The target is a NIPSNAP domain-containing protein from Bacillales. Its binding site is a stretch of β-strands flanked by helices and loops, and the binder is a helical miniprotein of 77 residues.

Target sequence: MIYRRKTYRILPEKYEEFNRFFHQYLLPNQRKHGAKLVGRWVTENRDEIVAIWEYQDMRHYEEIEEKIRRDDLHSQAQQRRQELGELVIESRQDFMTATGTYHGARRGKP

Starting binder: NPIKEALEAKLGELIRRLIRTIEQLTEQTEKLIAAENDPGVSDETIRMIKATIEDLLDDIEFLTNLIYKTIKEIKAQ

All structures and binding effects described here are computed, not measured. In the starting design, binder helix 2 lies across the site, from target M58 and F95 to R81 and G85, while helix 1 sits beside target E86 to I89. Each round makes a mutation in the template, the best binder so far, and is judged against it.

## Round 1: R47Y

Against the target, the R47Y form is predicted to perform far worse than the template. Binder R47, on helix 2, rests against target M58 and forms a salt bridge with E62. The tyrosine variant has no reliable bound structure, so blaming the lost charge pair is an inference.

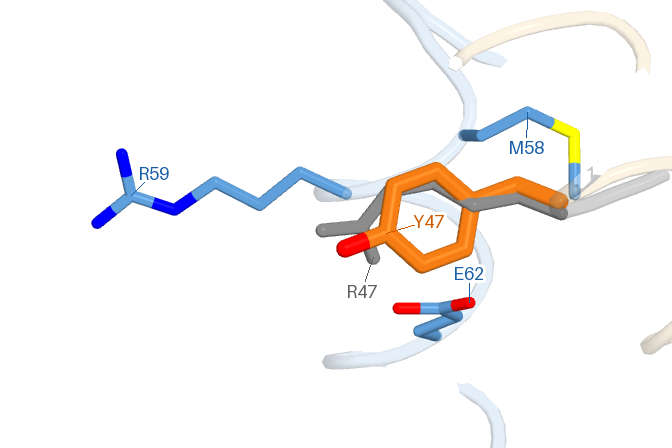
R47Y near target M58, R59 and E62, with the old side chain gray, the new one orange and target residues blue. Dashes in these pictures mark polar contacts in a single prediction; the text follows the consensus of the predictions, so the two can differ.

## Round 2: D55Q

In the modelled complex, D55Q binds about as favorably as the template. This helix 2 aspartate pairs with target K6 and leans on Q93, whereas glutamine only grazes target R4, K6 and Q93. Binder A51 loses its backbone hydrogen bond to target Q93, but binder T52 gains a bond to that residue, perhaps compensating. The template keeps D55.

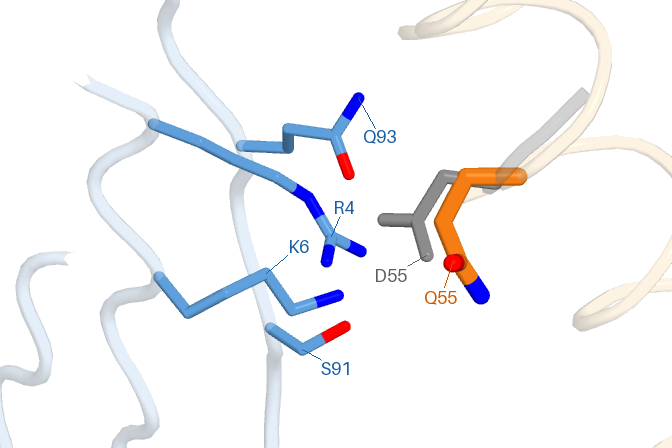
D55Q with target R4, K6, S91 and Q93.

## Round 3: R47I

The R47I variant shows greatly reduced predicted binding. Isoleucine could in principle suit target M58, but it cannot pair with target E62, and no dependable complex emerges. As with tyrosine, hydrophobic bulk seems a poor substitute for arginine.

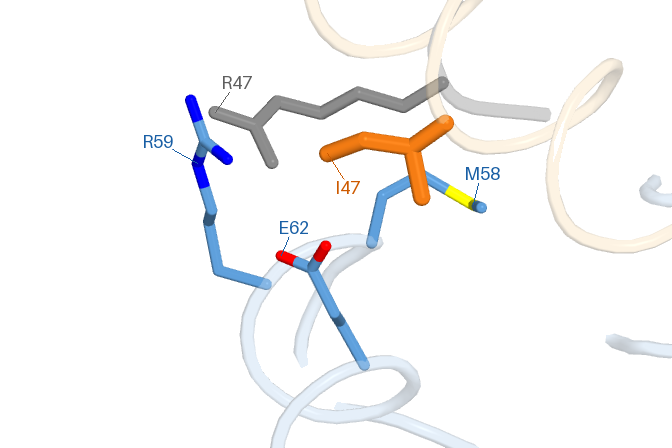
R47I beside target M58, R59 and E62.

## Round 4: R17L

Computed binding after R17L remains comparable. On helix 1, R17 hydrogen-bonds to the backbone of target V88 and I89. Leucine gives up those bonds but keeps the packing against I89, and binder T52 gains a hydrogen bond to target Q93. The arginine's bonds appear dispensable, though the template stays unchanged.

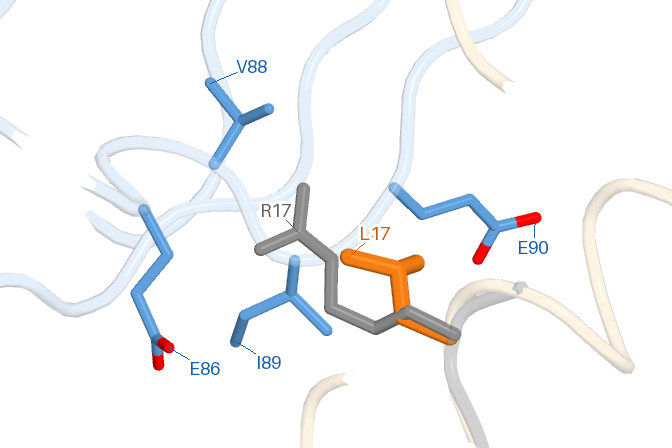
R17L with target E86, V88, I89 and E90.

## Round 5: A51K

If A51K is introduced, binding is expected to weaken sharply. Binder A51, on helix 2, nestles against target Y61 and F95 while its backbone bonds to Q93. The lysine variant cannot be placed with confidence, plausibly because a long side chain does not fit so close an approach.

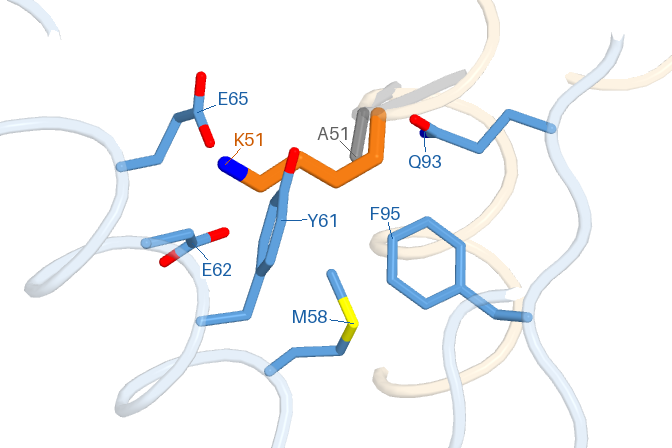
A51K laid onto the template's pose, near target M58, Y61, Q93 and F95.

## Round 6: A51F

With A51F, the binder is predicted to engage the target far less readily. A ring might seem a natural partner for target Y61 and F95, yet the bound arrangement is again uncertain. Since a charged and an aromatic replacement both fare badly, size is the likely problem.

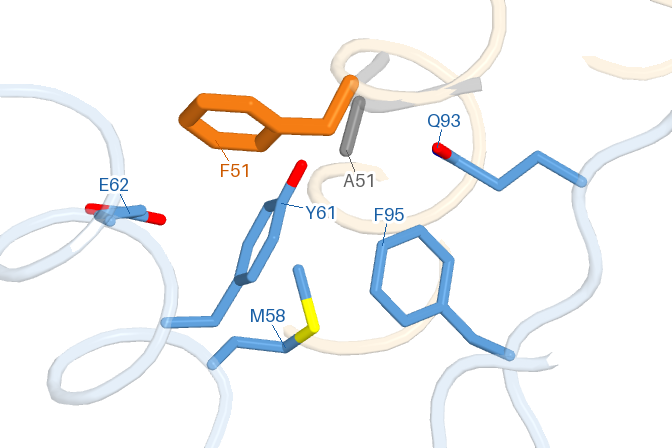
A51F among target M58, Y61, Q93 and F95.

## Round 7: K69L

The K69L form performs on a par with the template in the predictions. Late in helix 2, K69 hydrogen-bonds to the backbone of target Q82, which leucine merely brushes. That bond seems to add little, as is common where water competes. The mutation is not retained.

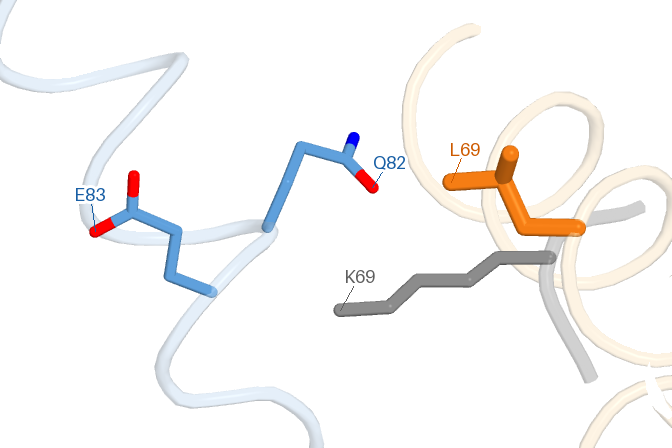
K69L near target Q82 and E83.

## Round 8: K72E

In the computed complex, K72E binds about as favorably as the template. Neither side chain at this helix 2 position makes lasting contact with the target, which probably explains why even a charge reversal is tolerated. K72 stays.

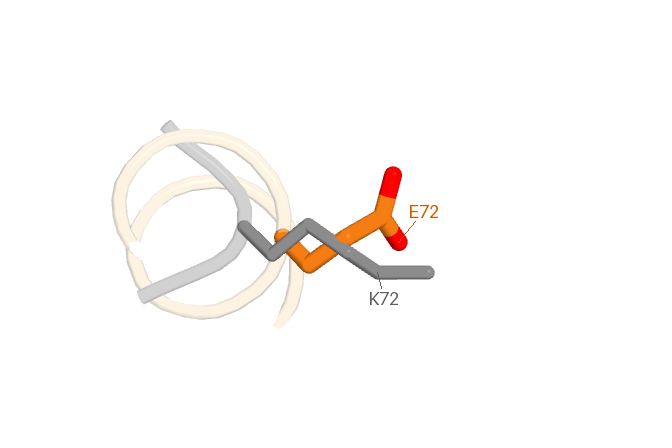
K72E, with no target residue close enough to draw.

## Round 9: D59S

The D59S variant shows reduced predicted binding. Binder D59, on helix 2, forms a salt bridge with target R81. The shorter, neutral serine only skims target S91, so the cost likely comes from losing the charge pair with little in return.

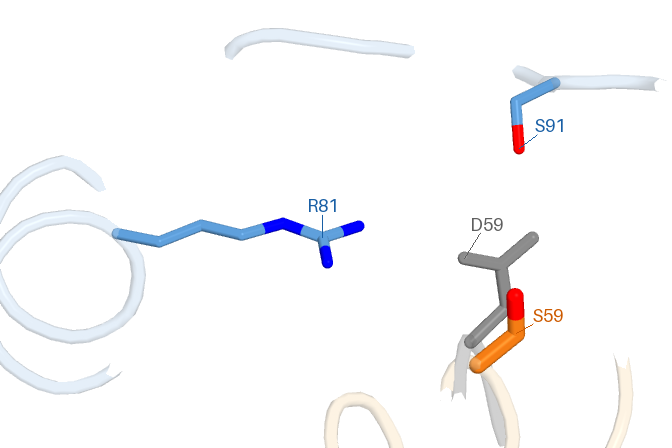
D59S with target R81 and S91.

## Round 10: L66Y

Modelled binding after L66Y remains comparable. At this helix 2 position, both leucine and tyrosine lie against target G85, a loop residue with no side chain. The larger ring finds no additional partner, and the template keeps leucine.

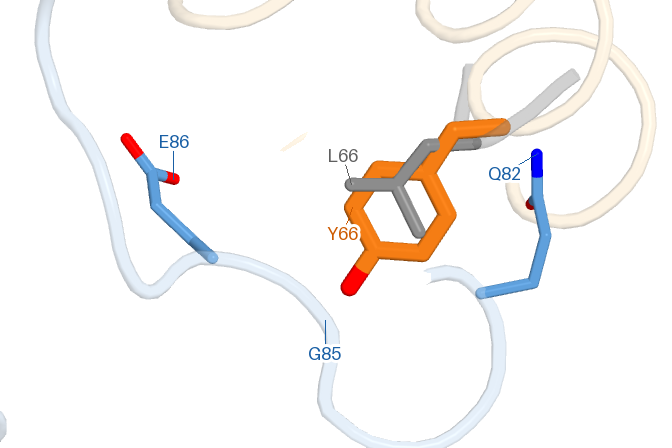
L66Y beside target Q82, G85 and E86.

## Round 11: T52N

If T52N is introduced, binding is expected to improve. Threonine, on helix 2, hardly reaches target Q93 and F95. Asparagine hydrogen-bonds to the first and packs against the second, although binder M48 loses contact with target I2. The amide carries its polar atoms farther from the backbone, which seems to suit this strand. T52N enters the template.

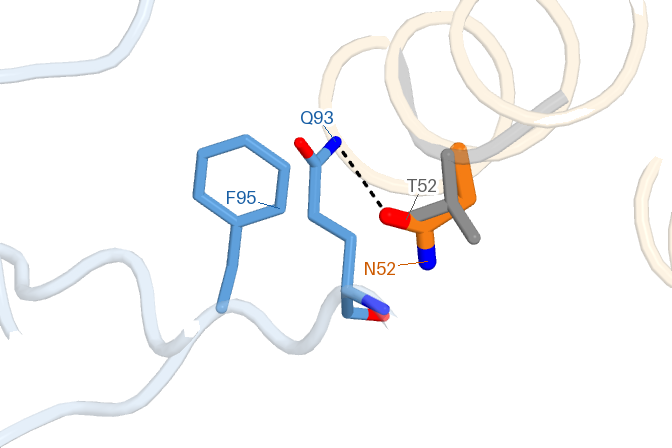
T52N with target Q93 and F95.

## Round 12: R47Y

Given R47Y, the updated template is predicted to bind far less readily. This time the contacts can be read: tyrosine still touches target M58, but the salt bridge to target E62 is gone, as is the hydrogen bond from binder E44 to the M58 backbone. Removing a positive charge near target R59 apparently does not repay these losses.

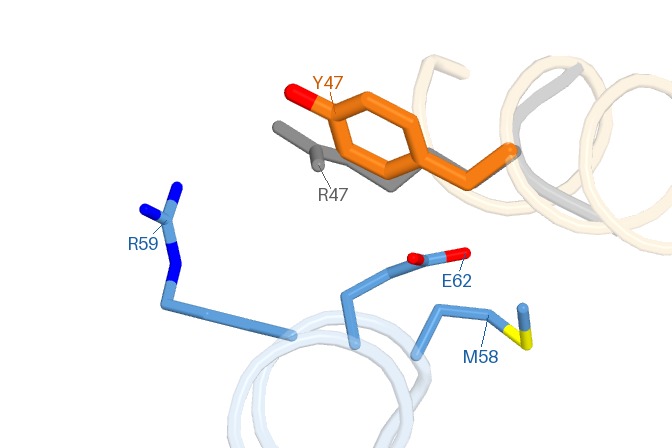
R47Y alongside target M58, R59 and E62.

## Round 13: F62Y

Against the target, the F62Y form is computed to match the template. Binder F62, on helix 2, rests on target R81 and Q82. Tyrosine keeps the R81 contact and exchanges the other for a hydrogen bond to the backbone of target G85. The trade appears even and is not adopted.

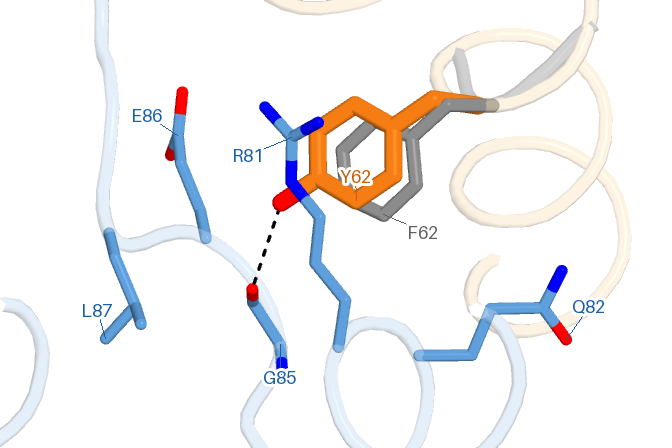
F62Y near target R81, Q82 and G85.

## Round 14: F62V

In the modelled complex, F62V binds about as favorably as the template. Valine retains target R81 but not Q82, while binder N65 picks up that residue and binder L14 meets target E86. A ring therefore seems optional here, though F62 remains.

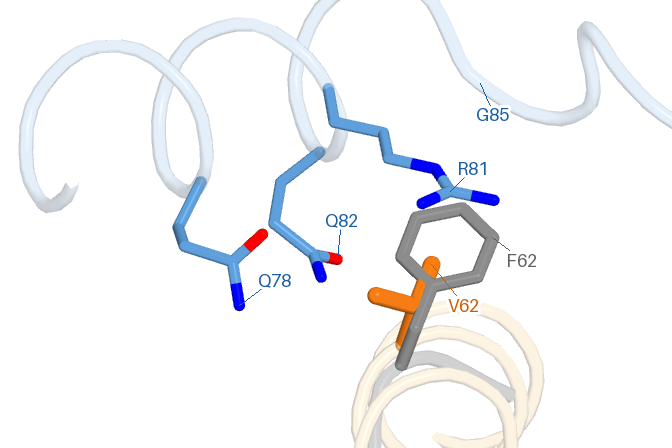
F62V with target Q78, R81, Q82 and G85.

## Round 15: Q24K

The Q24K variant shows essentially unchanged predicted binding. On helix 1, glutamine scarcely contacts target E90, whereas lysine forms a salt bridge with it. The contacts alone do not explain why this brings no gain. Q24 is kept.

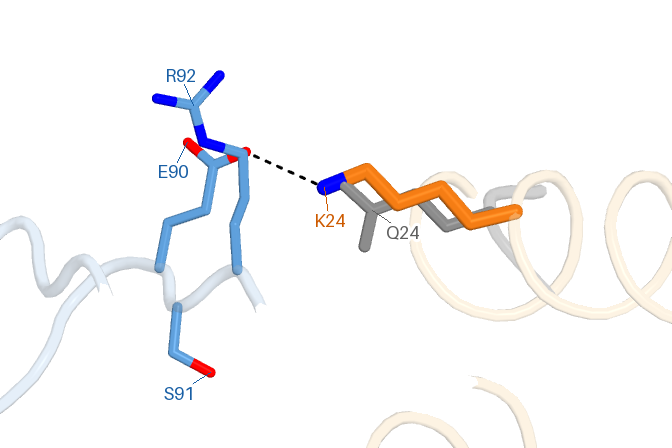
Q24K beside target E90, S91 and R92.

## Round 16: E13R

Predicted binding improves after E13R. Binder E13, on helix 1, holds a negative charge close to target E86, and arginine turns that encounter into a salt bridge. Unlike Q24K, this mutation removes a repulsion as well as adding an attraction, which may be why it helps. E13R joins T52N in the template.

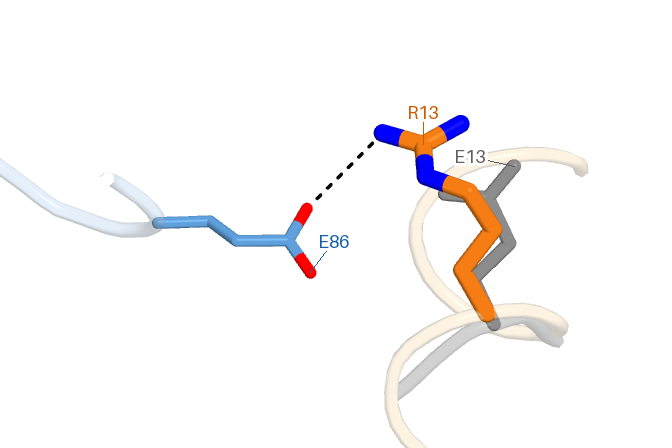
E13R with target E86.

## Round 17: M48E

If M48E is introduced, binding is expected to weaken. Binder M48, on helix 2, sits against target M58 and F95. Glutamate touches both and also target I2, but placing a carboxylate among nonpolar groups probably costs more in lost hydration than those contacts return.

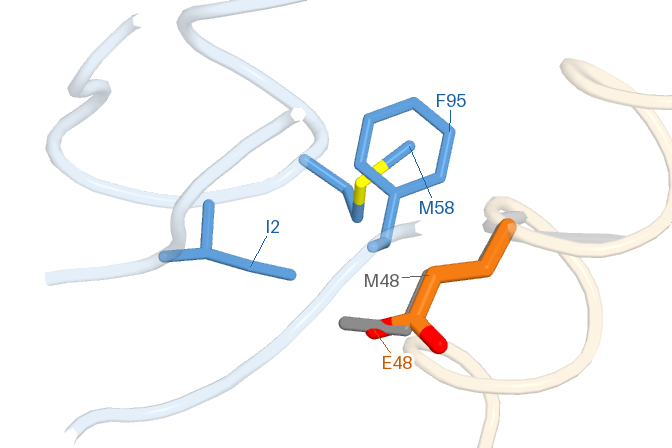
M48E among target I2, M58 and F95.

## Round 18: M48H

Carrying M48H, the binder is predicted to bind much less readily. Histidine still meets target M58 and F95, but binder A51 loses its packing against target Y61, and binder N52 against target F95. A rigid, polar ring may fit this patch less well than flexible methionine and unsettle its neighbours.

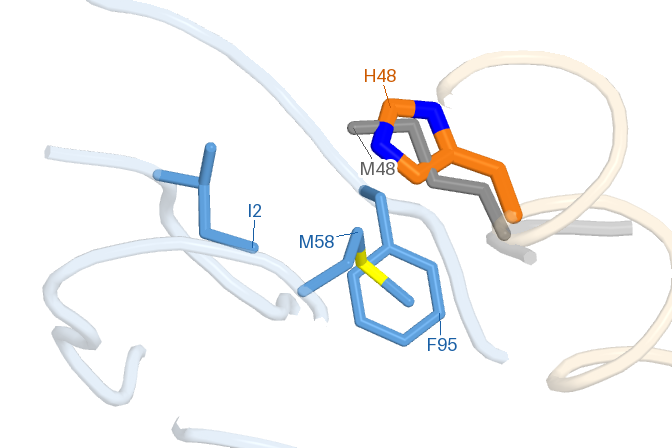
M48H with target I2, M58 and F95.

## Round 19: R17F

Against the target, the R17F form is predicted to outperform the template. Arginine bonds to the backbone of target V88 and I89 but lies near the like-charged target R81. Phenylalanine instead spreads over target V88, I89, E90 and S91. Binder K10 and R20 gain packing against target E86 and E90 respectively, although R20 nears target R9 and binder A51 loses its backbone bond to target Q93.

Leucine also removed the charge, on an earlier template and without benefit, so the ring's broader coverage is the likelier cause. R17F is carried forward.

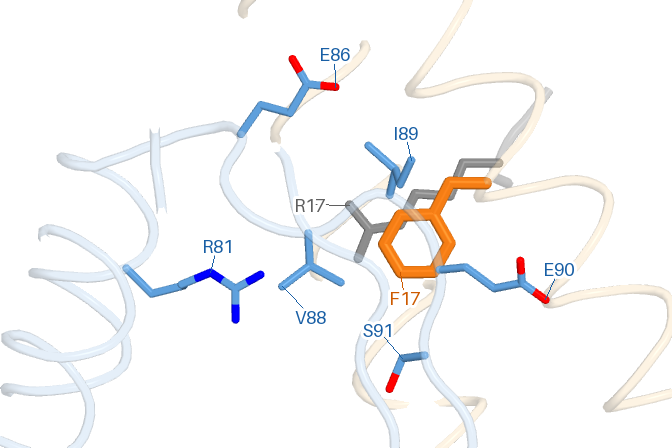
R17F with target R81, V88, I89, E90 and S91.

## What the target favors

The best design overall is E13R+R17F+T52N, which ranks far above the start in predicted binding and has a confidently modelled interface.

Final binder: NPIKEALEAKLGRLIRFLIRTIEQLTEQTEKLIAAENDPGVSDETIRMIKANIEDLLDDIEFLTNLIYKTIKEIKAQ

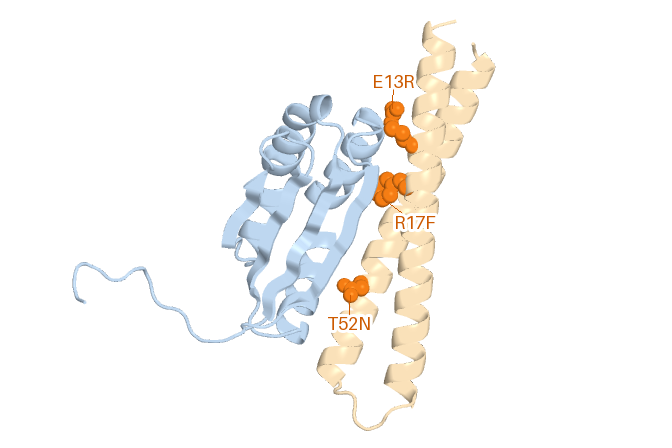
The final complex, with the target pale blue, the binder pale orange and the side chains that differ from the start as orange spheres.

On binder helix 2, the predictions favor a closely fitted cluster around target M58, Y61 and F95: arginine at 47 to pair with target E62, flexible nonpolar methionine at 48, small alanine at 51, and asparagine at 52 to bond with target Q93. Aspartate is preferred to serine at binder position 59, although its salt bridge is not seen in the final complex.

On helix 1, they favor a positive side chain at 13, facing target E86, and an aromatic one at 17, covering target V88 to S91. Binder positions 24, 55, 62, 66, 69 and 72 tolerate the replacements tried, so an added hydrogen bond or salt bridge is no guarantee of a predicted gain.

The predictions argue against trading binder R47 for an uncharged hydrophobic residue, enlarging A51, putting a charged or polar side chain at 48, or leaving an acidic residue beside target E86.